Reshaping an antibody interface against an MmcQ/YjbR protein

The starting design is an antibody Fv that sits across a helix and neighboring loops of its target, an MmcQ/YjbR family DNA-binding protein from Enterococcus diestrammenae. All structures and outcomes here are computed rather than measured, so real binding may differ.

Target: MLQRAVVSEYISTNFGTSEDFLFEKHPSFGVFRHPISGKWFGVLMEIPRRKLYVSEADDEDIVILNVKINPELGEILRNKPGIYAAYHMNKQHWVSLDLSQLSELSEVVQLVEDSFKLTR

Starting design, numbered sequentially along each chain: VH: EVQLVESGGGVVQPGGSLRLSCAASGFTINKYLMHWVRQAPGKGLEWVSVIAGTVGPTYYADSVKGRFSISRDDSKNSLYLQMNSLRTEDTALYYCAKQGYHVIKPRGTVQHFMDVWGQGTTVTVSS VL: QSVLTQPPSASGTPGQRVTISCSGSSSNIGRNYVNWYQQLPGTAPKLLIYSNNKRPSGVPDRFSGSKSGTSASLAISGLQSEDEADYYCAAYGGVLRYVFGGGTKLTVL

Folding the sequences together gives this model.
């Protein structure tokens, strides 16, 4: 299980930014933005499981990371364990990573780097 | 013990160049955001530049963009600021600073601040 | 010009409570945490308050911070002569958006 703080610190340290908390009603929603353009390249959110999983009775909260993707790769990415159609954001251009289903920071690294490049 | 020691300041003429160094001890420099912050005589703190982790980008204040270059040497655990085309308004005490963090429980949100500062090195640009 | 506005000076007598304001906007203080730095004469800045109202180890509890809307405040109760320093607020919104206030020179009378 990949911890929120580990992911947040990795992104901050390697991309020179920090979580921007834009939403009063969602204080756990942290947005990573390009320092100059302000474009979003990552979003950490604590959400109920039912928001991501189709047939979910358990309302336990999970932490997800949304990243921008090349939409031509979307089908392949969404077939990987822990990667789903984005919560809250455009599902063609974004995916949600369920951090509870990820074991290694290395799977997050490449997706974040790609998102950063796509959103520059 | 975590420490930052700046060096390389001095007196230079307008249009000149100078290279500042910051030696870090007690931590690995490429695991943290590293900053240069300056303070003109009798003035407040002004952020100058930051370098991100192992592959990370560099960012600059508009007042120095195109003239200053931040870099680091991981083998020497040292941060550098190359200053070119110096102007009299660049006269200041230059600090290097480490960005630290705190994890807010139970949510796991991360908050950042400059937790360690060096003592600074003085740059004077005068004719 | 500083994005975060502080009064240029403040003063008090020993034992009094002094507050130092920091005014920002919805893009910085309004949705992000505020830090405060103390700079004693002739020394480097030192972290005084982080995450709006938290104190690092070694900072006396007579220093406190608060945030409301787009403004923040540093309060010093039981003012002492060694509190005479410059005080800076800073706010986060990304690396280039990490800005310092203009600073407040606190004089202890």

The heavy chain follows the target's helix from Ala5 to Phe15, while the light chain meets loops around target Phe21 and Pro35. Each variant is compared with the baseline, the best design so far.

Problem: Heavy-chain Gly53 forms a backbone hydrogen bond with target Thr13, while Pro57 and Thr109 rest against target Phe15 and Phe21. What does G53A/P57L/T109I do?

Solution: Predicted affinity decreases sharply. No reliable binding pose emerges, so contacts cannot explain the loss.

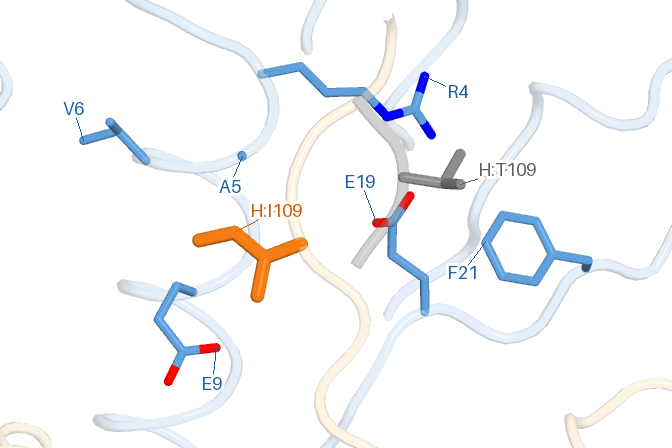
Heavy-chain T109I overlaid on the baseline pose near target Glu19 and Phe21, with the old side chain gray, the new one orange and target residues blue. Throughout, dashed lines are the polar contacts of just the one model drawn; a bond that most other predictions lack is treated as absent in the text.

Problem: Heavy-chain Leu33 lies against target Thr13 and Gly16. Light-chain Arg31 forms a salt bridge with target Asp20, and light-chain Gly94 grazes target Thr17 and Ser18. How does heavy-chain L33D fare with light-chain R31H/G94L?

Solution: It is predicted to be very damaging, leaving the pose uncertain. Burying a charge or losing the salt bridge could be responsible.

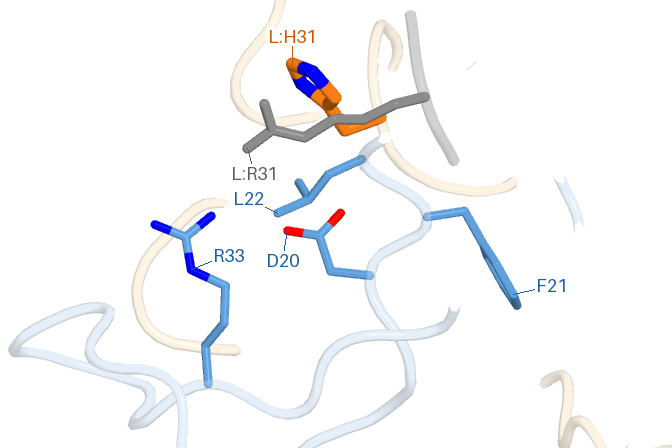
Light-chain R31H overlaid near target Asp20, Phe21, Leu22 and Arg33.

Problem: Light-chain Gly94 only brushes the target, and Arg97 has no consistent contact. What follows from G94N/R97Q?

Solution: The pair is predicted to weaken binding. Neither new residue holds a contact, though light-chain Leu96 gains one with target Gly16. The cause is unclear.

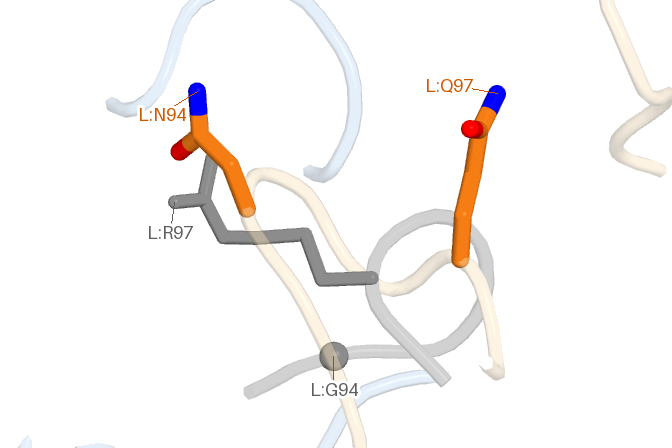
Light-chain G94N/R97Q, with no target residue close enough to draw.

Problem: Heavy-chain Tyr59 hydrogen-bonds to the backbone of target Phe15, and light-chain Val95 touches target Gly16. What about heavy-chain Y59M with light-chain V95H?

Solution: Predicted affinity falls steeply, and no dependable pose remains. Methionine lacks tyrosine's hydroxyl, which may contribute.

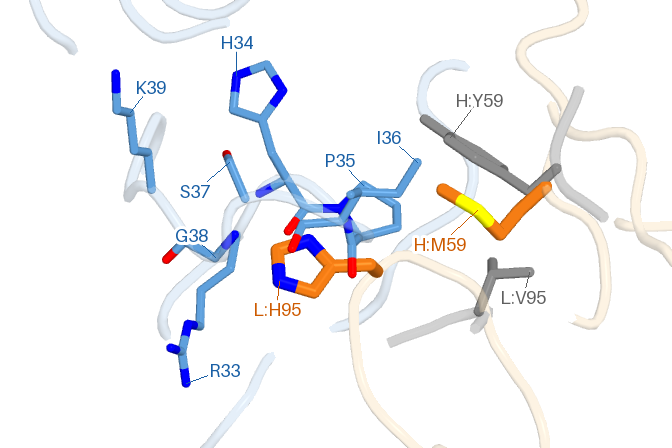
Light-chain V95H and heavy-chain Y59M overlaid near target Pro35 and Ile36.

Problem: Heavy-chain Pro57 meets target Phe15, and heavy-chain Tyr101 leans on target Glu9. How does P57I/Y101R compare?

Solution: It is predicted to weaken binding greatly. Arginine could in principle pair with the glutamate, but no convincing pose supports that.

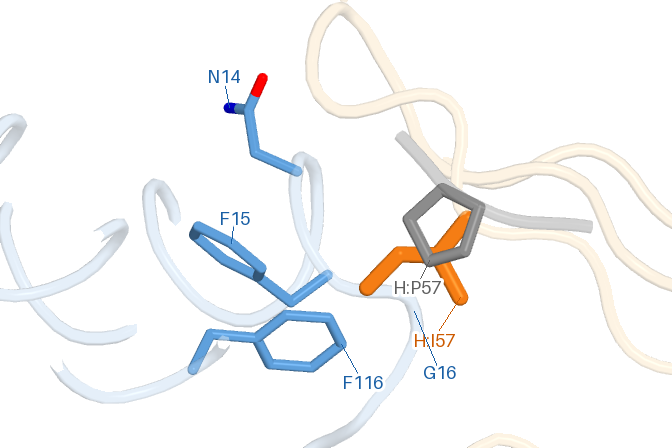
Heavy-chain P57I overlaid near target Phe15 and Phe116.

Problem: Heavy-chain Tyr32 skims target Thr13, Leu33 presses against it, and Val103 touches target Ala5. What comes of Y32W/L33A/V103I?

Solution: Predicted affinity decreases greatly, with no settled pose. Shortening the leucine may remove useful packing, though its effect is not isolated.

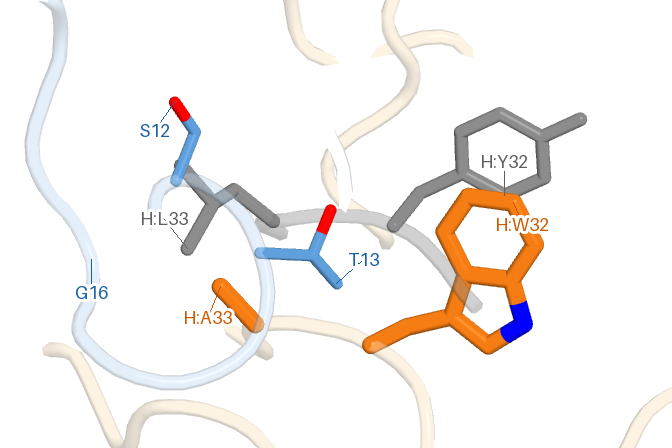
Heavy-chain Y32W/L33A near target Ser12, Thr13 and Gly16.

Problem: Heavy-chain Asn30 just reaches target Thr13, while light-chain Leu96 nestles against target Pro35 and Ile36. What happens with heavy-chain N30D and light-chain L96Y?

Solution: The combination is predicted to be highly damaging, and the pose becomes unreliable. The added charge or the larger ring could be at fault.

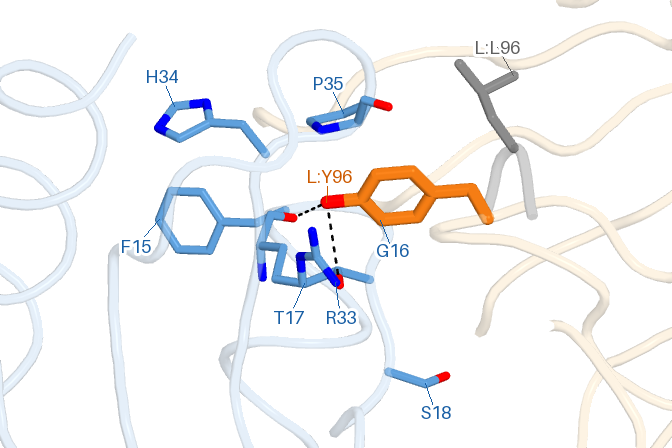
Light-chain L96Y near target Gly16, Arg33 and Pro35.

Problem: Heavy-chain Gly53 bonds to target Thr13, heavy-chain Gly108 grazes target Arg4 and Ala5, and light-chain Asn32 skirts target Glu19 to Phe21. What does heavy-chain G53S/G108P do alongside light-chain N32I?

Solution: Predicted affinity drops sharply, without a trustworthy pose. Proline might distort its loop, but that is only a guess.

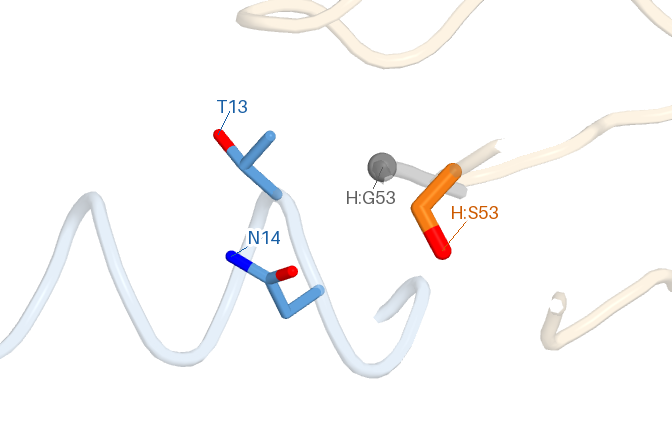
Heavy-chain G53S overlaid near target Thr13 and Asn14.

Problem: Heavy-chain Leu33 spans target Thr13 and Gly16, and heavy-chain Tyr101 contacts target Glu9. How does L33I/Y101F fare?

Solution: It is predicted to weaken binding. The phenylalanine still meets Glu9, but the isoleucine keeps only Thr13. Leucine's shape may fit better, although the missing tyrosine hydroxyl could also matter.

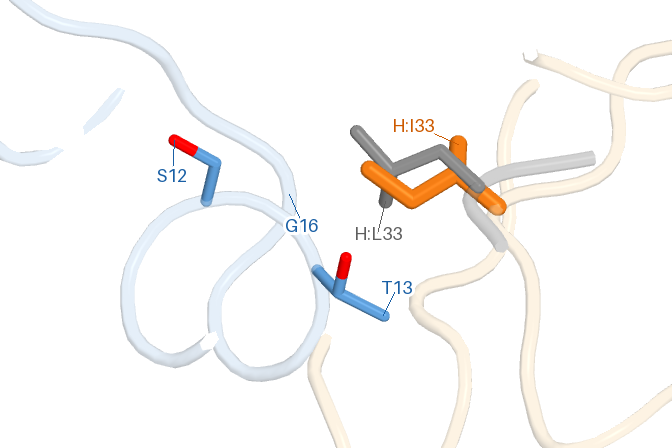
Heavy-chain L33I near target Ser12, Thr13 and Gly16.

Problem: Besides its hydrogen bond to target Phe15, heavy-chain Tyr59 touches target Gly16 and Pro35. What does Y59F do alone?

Solution: Predicted affinity decreases steeply, and the pose is no longer dependable. Only the hydroxyl has gone, which suggests that its bond to the target backbone anchors the interface.

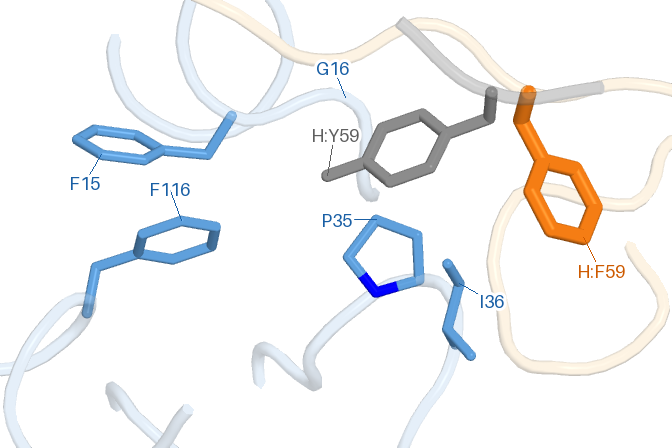
Heavy-chain Y59F near target Phe15, Gly16 and Pro35.

Problem: Light-chain Leu96 sits against target Pro35 and Ile36. What is the effect of L96F?

Solution: The substitution is predicted to be damaging. Phenylalanine makes no lasting contact. Together with the earlier tyrosine variant, this suggests that a rigid ring suits this nonpolar patch less well than leucine.

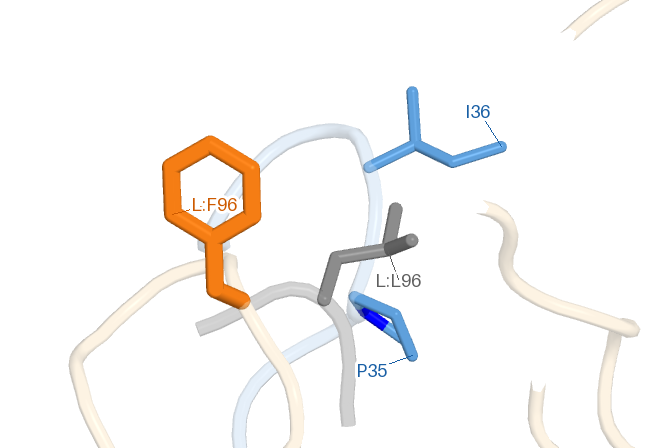
Light-chain L96F near target Pro35 and Ile36.

Problem: Heavy-chain Lys31 brushes target Thr13, heavy-chain Pro57 touches target Phe15, and light-chain Arg97 has no regular partner. What about heavy-chain K31T/P57L with light-chain R97Q?

Solution: This variant is predicted to strengthen binding and becomes the baseline. Leu57 reaches both target Phe15 and Phe116, while Thr31 and Gln97 add no contacts. Heavy-chain Arg107 also picks up target Pro27. Broader hydrophobic packing is a plausible reason, but P57L also appeared in a losing variant and cannot take sole credit.

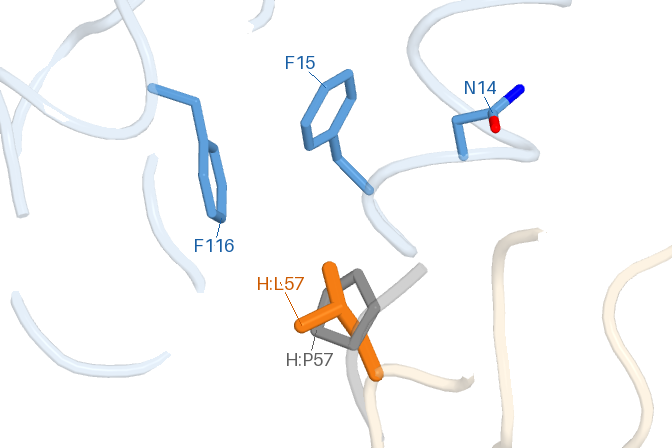
Heavy-chain P57L near target Asn14, Phe15 and Phe116.

Problem: Light-chain Gly94 now lightly touches target Asp20. What does G94N do by itself?

Solution: Predicted affinity decreases. The asparagine merely grazes target Arg33. Every variant replacing this glycine has lost ground, so the loop may need its backbone freedom.

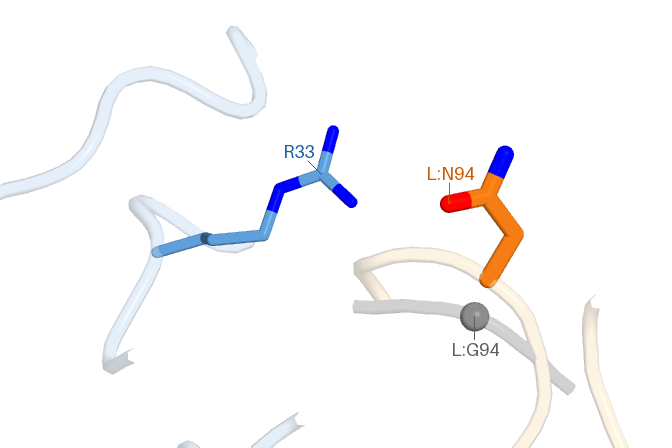
Light-chain G94N near target Arg33.

Problem: Heavy-chain Tyr59 still bonds to target Phe15, and heavy-chain Thr109 rests on target Phe21. How does Y59M/T109Y compare?

Solution: It is predicted to weaken binding severely, leaving no credible pose. That fits a need for the hydroxyl at position 59, though bulk at 109 may add to the loss.

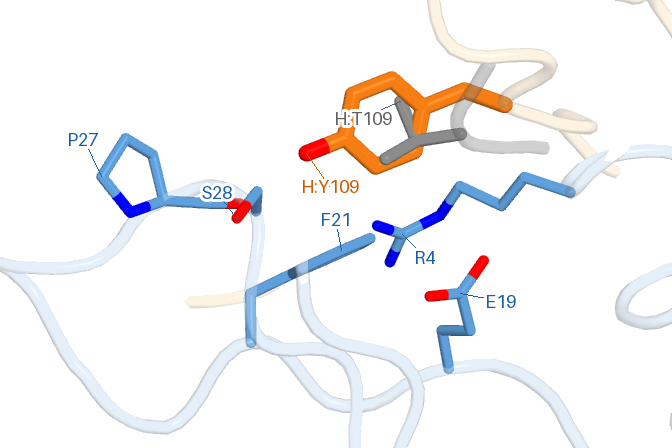
Heavy-chain T109Y overlaid near target Phe21, Pro27 and Ser28.

Problem: Heavy-chain Gly53 holds target Thr13 backbone to backbone. What happens with G53A alone?

Solution: The substitution is predicted to be advantageous and joins the baseline. Alanine keeps the hydrogen bond and adds packing against Thr13. Its methyl group probably fills a small gap, and the earlier losses with alanine or serine here may reflect the accompanying substitutions.

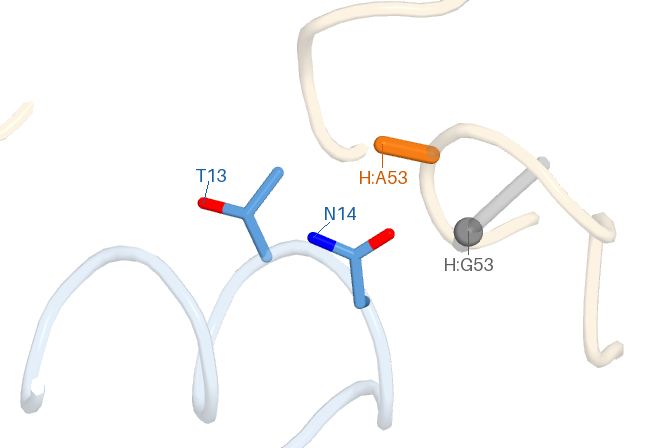
Heavy-chain G53A near target Thr13 and Asn14.

Problem: Heavy-chain Arg107 lies along target Pro27 and Ser28, and heavy-chain Thr109 meets target Phe21. What does R107S/T109I do?

Solution: Predicted affinity increases, and both substitutions are kept. Ile109 stays against Phe21, while Ser107 only brushes target Arg4. Heavy-chain His112 loses a hydrogen bond to target Ser18, and light-chain Val95 loses contact with target Gly38. Isoleucine may suit the aromatic ring better than polar threonine, but the contacts alone do not explain the gain.

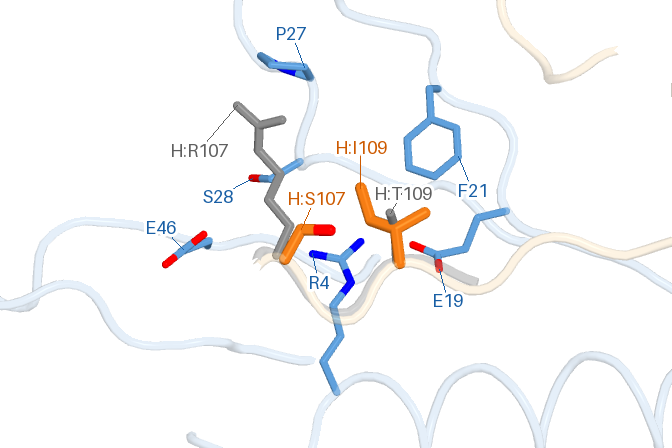
Heavy-chain R107S/T109I near target Arg4, Phe21, Pro27 and Ser28.

This last variant is the best overall, with a confidently modelled interface and much higher predicted affinity than the start. It carries heavy-chain K31T/G53A/P57L/R107S/T109I and light-chain R97Q. Three of these made up the very first variant, which fared badly, so a substitution's predicted effect can depend heavily on its company.

Final design: VH: EVQLVESGGGVVQPGGSLRLSCAASGFTINTYLMHWVRQAPGKGLEWVSVIAATVGLTYYADSVKGRFSISRDDSKNSLYLQMNSLRTEDTALYYCAKQGYHVIKPSGIVQHFMDVWGQGTTVTVSS VL: QSVLTQPPSASGTPGQRVTISCSGSSSNIGRNYVNWYQQLPGTAPKLLIYSNNKRPSGVPDRFSGSKSGTSASLAISGLQSEDEADYYCAAYGGVLQYVFGGGTKLTVL

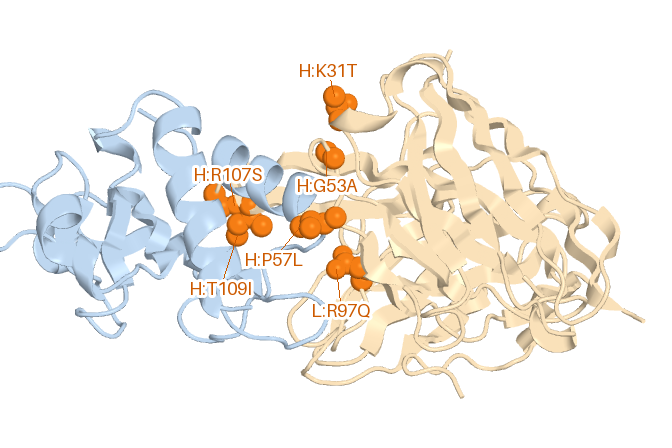
The final complex, with the target pale blue, the binder pale orange and side chains that differ from the start as orange spheres.

The predictions favor a binder that hydrogen-bonds to the end of the target's helix and packs nonpolar side chains around it. On the heavy chain, the clearest preferences are Tyr59, with its hydroxyl on the backbone of target Phe15, and a small Ala53 against target Thr13. Combined substitutions give softer support to heavy-chain Leu33 over target Thr13 and Gly16, Leu57 against target Phe15 and Phe116, and Ile109 on target Phe21. Heavy-chain Tyr101 and His112 continue to hold target Glu9.

The predictions argue against removing the heavy-chain Tyr59 hydroxyl, replacing light-chain Gly94, or putting an aromatic ring at light-chain position 96.